Engineer: What is the target, and where is its site?

Analyst: It is a CASTOR ACT domain-containing protein from Flavobacteriales, possibly just one domain. The site spans a helix, strands and nearby loops. All structures and binding outcomes here are computer predictions, not measurements.

Engineer: The target sequence is: MNFQFYLFPKKYVFTKSIGFDKHSLLFFNESKYNTSIIEKSKALNLRIDYTFESRCIKLMTKTKLTDVGISSKITSILASNDIPCNVISGYENDYFFVPVNDGLKAFQILNSLS

The starting 85-residue minibinder is: SLKFNKDQTPKELKELAQKAIVLAFQALDNGASDEAKAEAEALLKEAEEAIKEVIKKNKDDDDFDAEAFEQKLEQFKEVVKELQQ

The predicted pose of the binder on its target:
């Protein structure tokens, strides 16, 4: 299978929130707070505290939630290059969040798999 | 220097398109001058036209992965939008 990757041109941040924002890339309810992933520019404009400035890489190849080893292979490759990675599995696609300064390097490494 | 022409194979074009998009991201990430951003934009638009041509030339080939090239076009369009800001 050929892996196709998409690097989002925007930069993202992880935030803790108590309310839903429909413009969030991700909203995840965790009992005492919510984790949100939003564009860095939005966090700055709204003066929201944040962590983990990141780039998002989407695996365009559709994956089933029952597929085995796909994200593990990708995260292992990034880890062998000393790139931290946070994975979000969407309904059809996986998304990989890496430190902002590693985004282009990660994108190039992953595209060499094709 | 990256050159796009009509005689490139799909594999050659895929490699050139990847180099082009990496250069465009470098221009965006490094706060490049308006001139450098315009050069990156022009390169991506040239790559878009080459991708459209490869799709057209290979539309009847069952082994040709048109979806992969169409996804490249979508990425290029989004990056061009960012370069124009």
């Amino acid at each position: 299978m050929n892996f196709q990757f998409y690097l989002f041109p925007k930069k993202y941040v992880f935030t803790k929130s108590i309310g839903f924002d429909k413009h969030s890339l991700l909203f995840f309810n965790e009992s005492k707070y919510n984790t949100s992933i939003i564009e860095k520019s939005k966090a700055l404009n709204l003066r929201i505290d944040y962590t983990f400035e990141s780039r998002c890489i989407k695996l365009m190849t559709k994956t089933k939630l029952t597929d085995v080893g796909i994200s593990s292979k990708i995260t292992s490759i990034l880890a062998s290059n000393d790139i931290p990675c946070n994975v979000i599995s969407g309904y059809e696609n996986d998304y990989f969040f890496v430190p902002v300064n590693d985004g282009l390097k990660a994108f190039q490494i992953l595209n060499s798999l094709s | 220097s990256l050159k796009f022409n009509k005689d490139q194979t799909p594999k050659e074009l895929k490699e050139l398109a990847q180099k082009a998009i990496v250069l465009a991201f470098q221009a965006l990430d490094n706060g490049a001058s308006d001139e450098a951003k315009a050069e990156a934009e022009a390169l991506l638009k040239e790559a878009e036209e080459a991708i459209k041509e490869v799709i057209k030339k290979n539309k009847d080939d069952d082994d040709f992965d048109a979806e992969a090239f169409e996804q490249k076009l979508e990425q290029f369009k989004e990056v061009v939008k960012e370069l124009q800001q």

How do they meet?

Analyst: Binder helix 1 lies along the target's helix, around L104 and F107. Binder helix 3 runs past the target's Q4, Y6, P9 and K10.

Engineer: Edits always refer to the binder. What do Q18N, V22N, D29Y and Q75F do?

Analyst: They are predicted to be strongly deleterious. No reliable pose emerges, so the cause is uncertain. Tyrosine cannot keep D29's salt bridges to target K11 and R55, and asparagine probably suits target L104 less than the nonpolar V22.

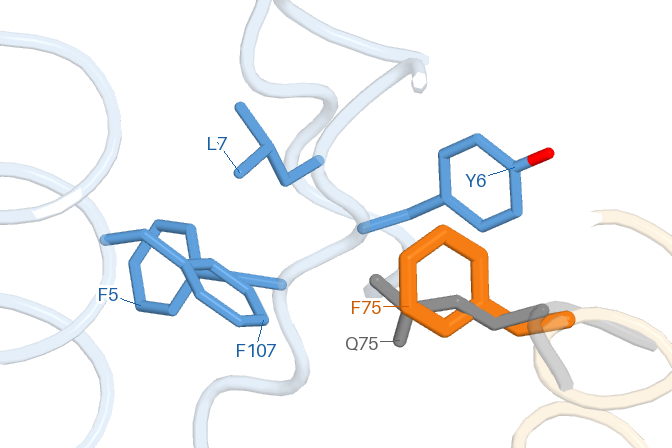
Q75F, laid onto the earlier pose near target Y6, L7 and F107, with the old side chain gray, the new orange and the target blue. Here and below, any dashes link polar atoms that lie close in one sampled model; only those that persist from model to model count as bonds in the text.

Engineer: And F25M, Q71N, E82A and Q85L?

Analyst: This design is predicted to be deleterious. M25 keeps phenylalanine's contacts with target L7, P9 and L104, and N71 still meets target M60. A82, however, loses target P9 and the salt bridge to K10, a plausible cost.

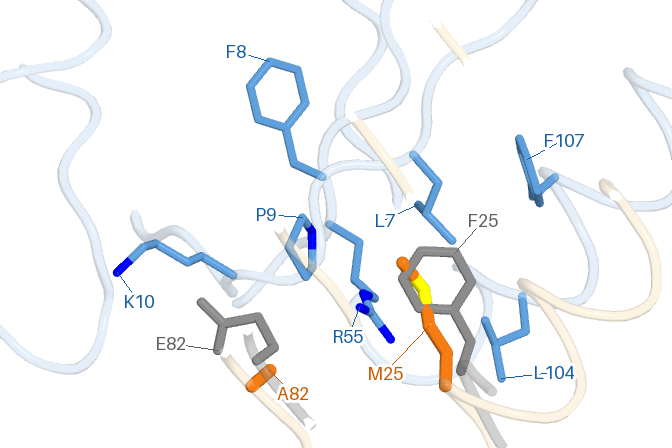
F25M and E82A with target L7, P9, K10 and L104.

Engineer: What about I21K with A68D?

Analyst: The prediction is strongly deleterious, with no dependable pose. In the baseline, I21 rests against target F107 and A68 hydrogen-bonds to target Q4 through backbone. Charge may fit poorly at either spot.

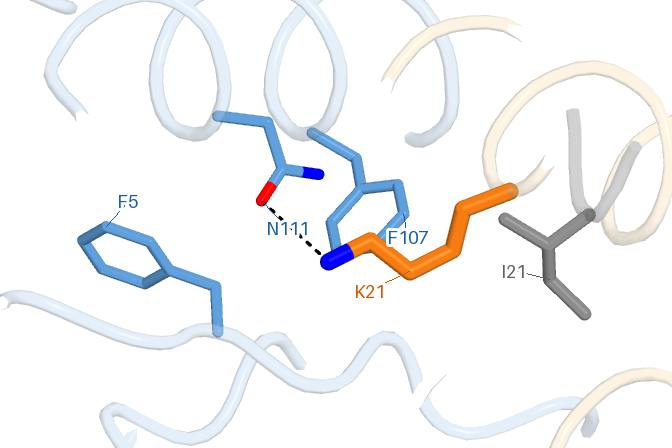
I21K beside target F5, F107 and N111.

Engineer: How do I21V and D29E fare?

Analyst: Though conservative, they are predicted to be strongly deleterious, and the pose is unresolved. Valine has one carbon less to offer target F107, while glutamate moves the charge facing target K11 and R55 outward. Exact reach may matter.

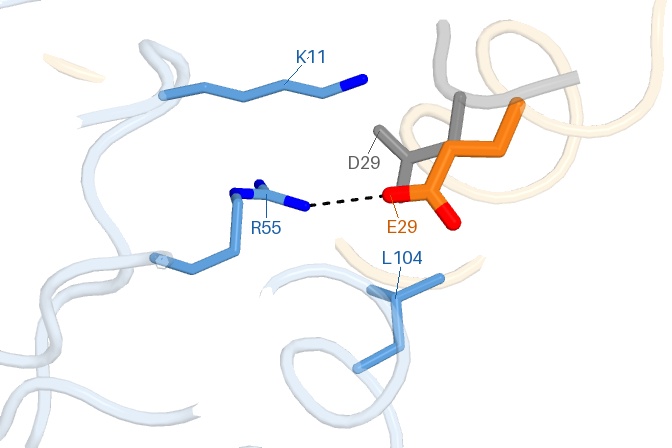
D29E near target K11, R55 and L104.

Engineer: Q18S and Q26I?

Analyst: Strongly deleterious, by prediction, with no trustworthy complex. Serine may be too small to replace Q18 against target F107 and N111. Branched isoleucine may also fit target L104 differently from Q26.

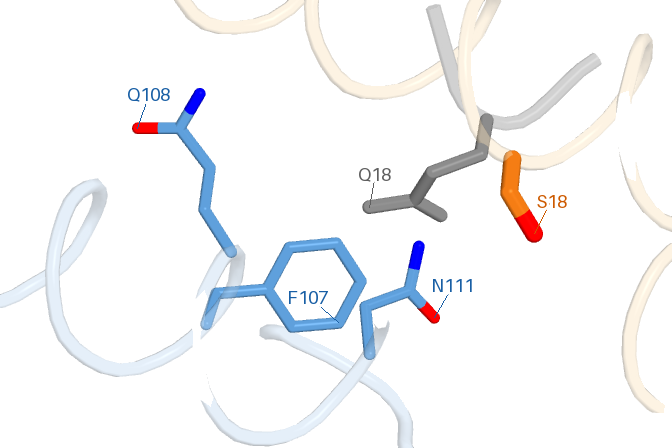
Q18S with target F107, Q108 and N111.

Engineer: What follows from L13I and E78D?

Analyst: The pair is predicted to be beneficial and becomes the baseline. Position 13, in helix 1, has no lasting target contact either way. E78 only grazes target Y6 and P9, whereas the shorter D78 sits against Y6 and hydrogen-bonds to it. That is the likelier explanation, though neither edit appears alone.

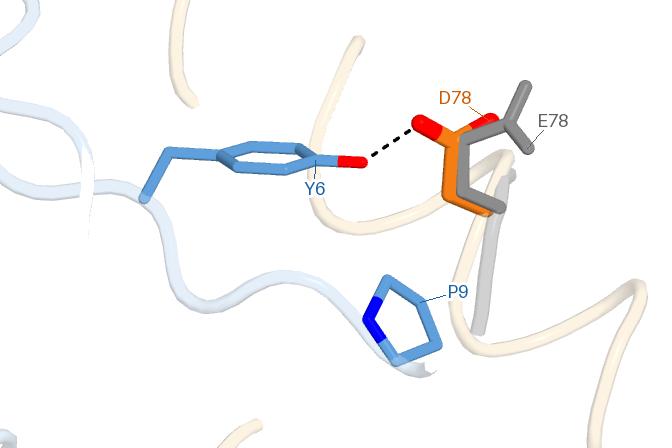
E78D beside target Y6 and P9.

Engineer: On that baseline, what about K14Q, D29N and E82K?

Analyst: They are predicted to be strongly deleterious, leaving no credible pose. K14 hardly reaches the target, but the other edits remove acids paired with target R55 and K10. K82 might also repel K10.

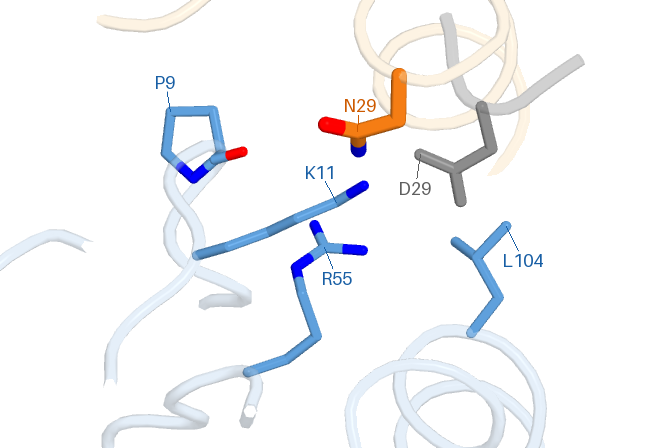
D29N near target K11 and R55.

Engineer: And K14Y with K72Y?

Analyst: These come out as deleterious in the prediction. Like the lysines, both tyrosines merely brush target Q4, so their rings add little. Elsewhere, binder F25 loses the baseline's contact with target F107, and binder A68 stops resting on Q4.

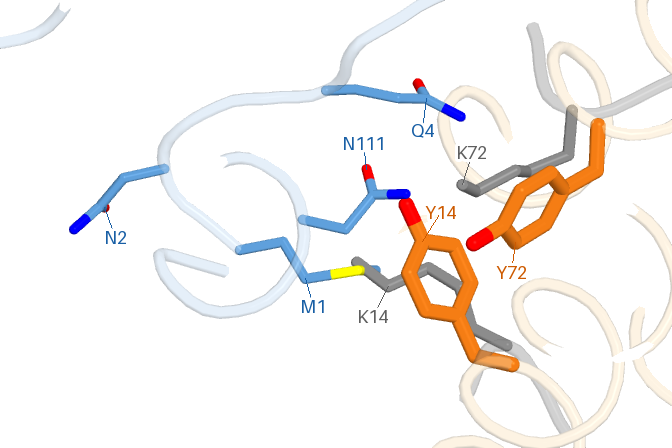
K14Y and K72Y near target Q4 and N111.

Engineer: How about F25M, D29W, Q71L and Q75W?

Analyst: The set is predicted to be strongly deleterious. The tryptophans spread widely, W29 over target L7, P9, R55 and L104, and W75 over target Y6, L7 and F107. Yet the R55 salt bridge disappears, M25 loses target L104 and F107, and binder I21 leaves F107. The added bulk may displace helix 1.

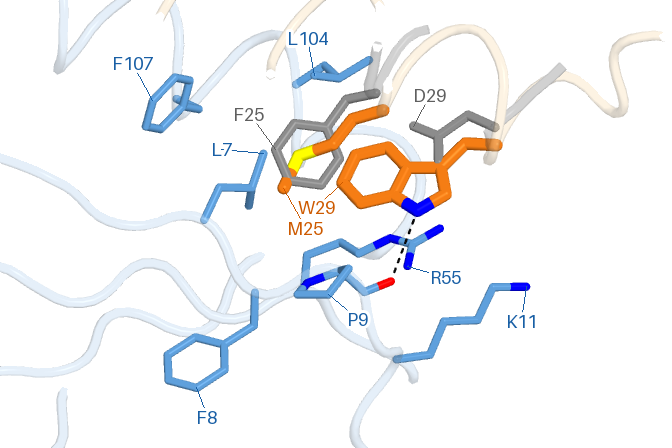
F25M and D29W among target L7, P9, R55 and L104.

Engineer: What happens with Q26V, D29W, A68K and D78T?

Analyst: A strongly deleterious effect is predicted, without a settled pose. The design gives up the acids facing target R55 and Y6 and alters the partners of target L104 and Q4, so no single cause stands out.

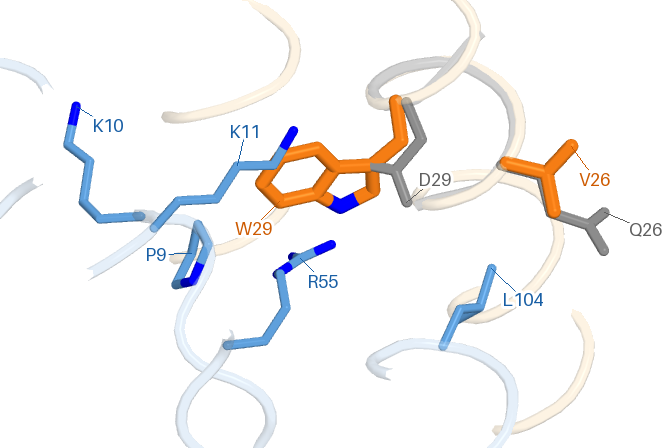
D29W and Q26V, laid onto the earlier pose near target K11, R55 and L104.

Engineer: Q26H and Q75E?

Analyst: Together they are predicted to be strongly deleterious. H26 still meets target L104, but E75 loses the baseline's hydrogen bond to the backbone of target L7. Glutamate's side chain cannot donate a hydrogen bond, which may explain this. Binder I21 and D78 also lose their packing against target F107 and Y6, respectively.

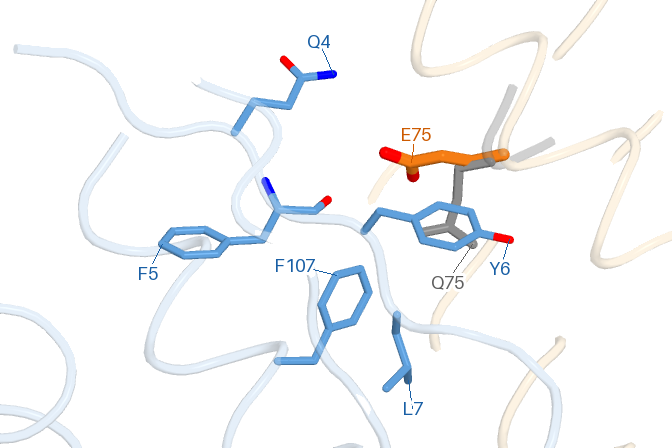
Q75E beside target Y6 and L7.

Engineer: What of Q18N, F25N, K72R and Q75D?

Analyst: That combination is predicted to be strongly deleterious. N25 gains a hydrogen bond to target R55, and R72 one to the backbone of target F5. But N25 leaves target L7, P9 and F107, N18 also leaves F107, and D75 loses the L7 backbone bond. The new polar bonds apparently cannot replace the lost hydrophobic cover.

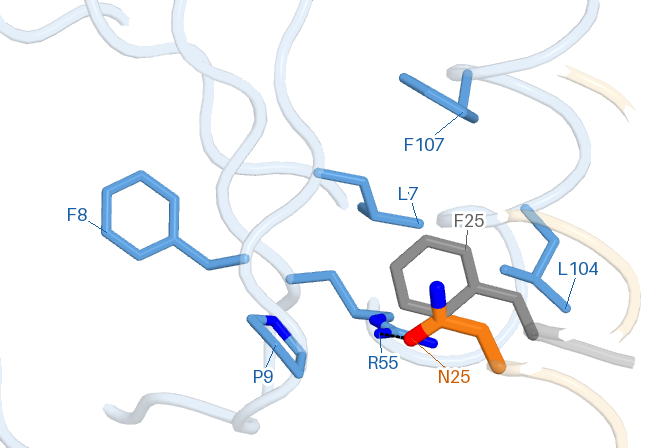
F25N among target L7, P9, R55, L104 and F107.

Engineer: And F25W, E74D and Q85H?

Analyst: The predicted effect is strongly deleterious. W25 keeps target L7, P9 and L104, but both it and binder I21 lose target F107, perhaps because the larger ring crowds the interface. Positions 74 and 85 lose only marginal contacts.

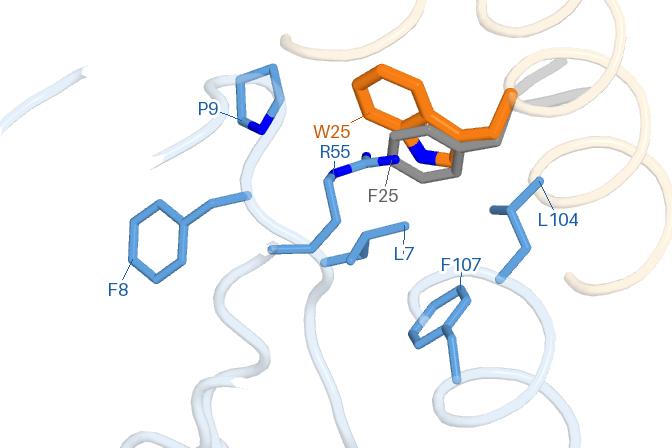
F25W with target L7, P9, L104 and F107.

Engineer: How does a design with F25W, D29E, Q75G and D78M do?

Analyst: It is predicted to be strongly deleterious, and its placement is unreliable. Glycine removes the side chain facing target Y6 and may weaken helix 3, while methionine is a poor substitute for D78's hydrogen bond to Y6. The helix 1 edits could contribute too.

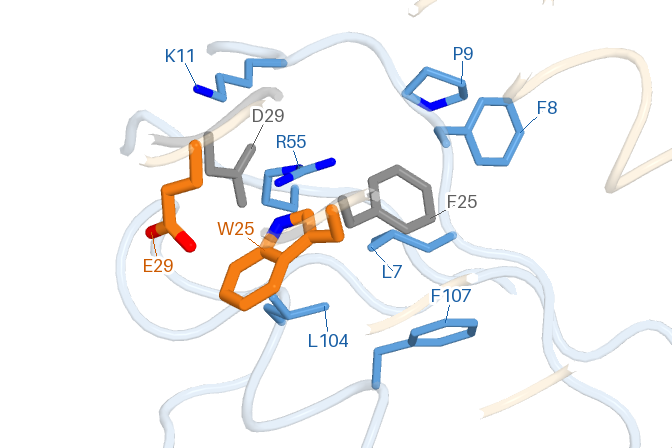
F25W and D29E, laid onto the earlier pose near target P9, K11, R55 and L104.

Engineer: What about Q18V, F25L, Q71W and Q75N?

Analyst: These are predicted to be beneficial, and all four enter the baseline. Q71 meets only target M60, whereas W71 covers Q4, M60 and T61, suggesting room for a broad ring. V18 keeps target F107 and N111, and L25 keeps target L7, P9 and L104, though not F107. N75 preserves the L7 backbone bond, and binder K72 gains a hydrogen bond to target N111. The credit cannot be divided.

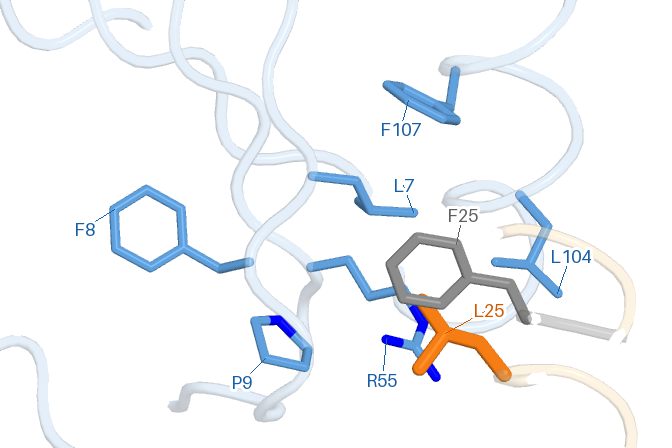
F25L among target L7, P9, L104 and F107.

Engineer: From there, V22L, L25K and E74K?

Analyst: They are predicted to be strongly deleterious. L22 adds target F107, and position 74 stays peripheral. K25, however, loses target L7 and P9, and binder Q26 slips off target L104. A positive charge probably suits this hydrophobic patch poorly, especially near target R55.

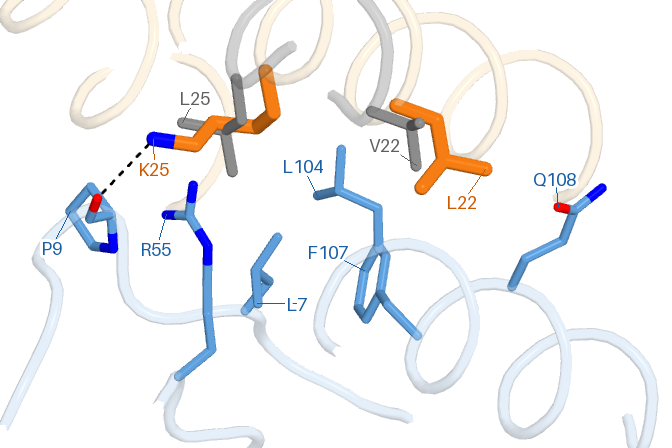
L25K and V22L near target L7, P9, L104 and F107.

Engineer: And A17S, V54I and F76L?

Analyst: The trio is predicted to be beneficial and is carried forward. These positions, one per helix, make no steady target contact before or after. Binder V79 now meets target P9, and binder Q85 hydrogen-bonds to target K10. The helices may settle differently, but the edited residues' contacts don't explain the gain.

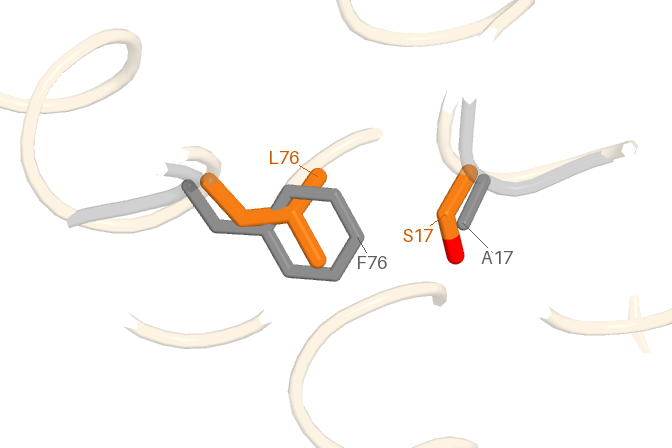
A17S and F76L, with no target residue close enough to be drawn.

Engineer: Which design is best overall?

Analyst: That last one, whose interface is confidently modelled and whose predicted binding is far better than the start's. It carries L13I, A17S, Q18V, F25L, V54I, Q71W, Q75N, F76L and E78D.

Its sequence is: SLKFNKDQTPKEIKELSVKAIVLALQALDNGASDEAKAEAEALLKEAEEAIKEIIKKNKDDDDFDAEAFEWKLENLKDVVKELQQ

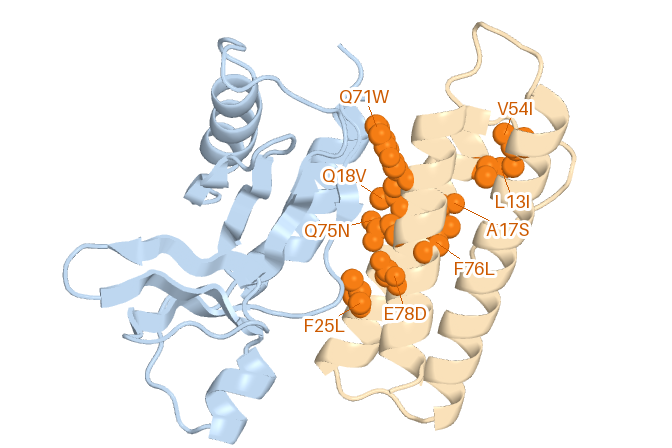
The final complex, with the target pale blue, the binder pale orange and side chains that differ from the start as orange spheres.

Engineer: What does this target want from a binder?

Analyst: On binder helix 1, the predictions favor moderately sized hydrophobic side chains: V18 and I21 against target F107, V22 against target L104 and Q108, and L25 across target L7, P9 and L104. They also favor keeping Q26 beside target L104 and D29 paired with target K11 and R55.

On helix 3, they favor a broad ring at 71 over target Q4, M60 and T61, a neutral amide at 75 by the target's L7 backbone, aspartate at 78 for target Y6, and glutamate at 82 for target K10.

They disfavor designs that replace D29, put asparagine, lysine or tryptophan at 25, or place an acid or aromatic at 75. Since edits always come in groups, each preference remains an inference.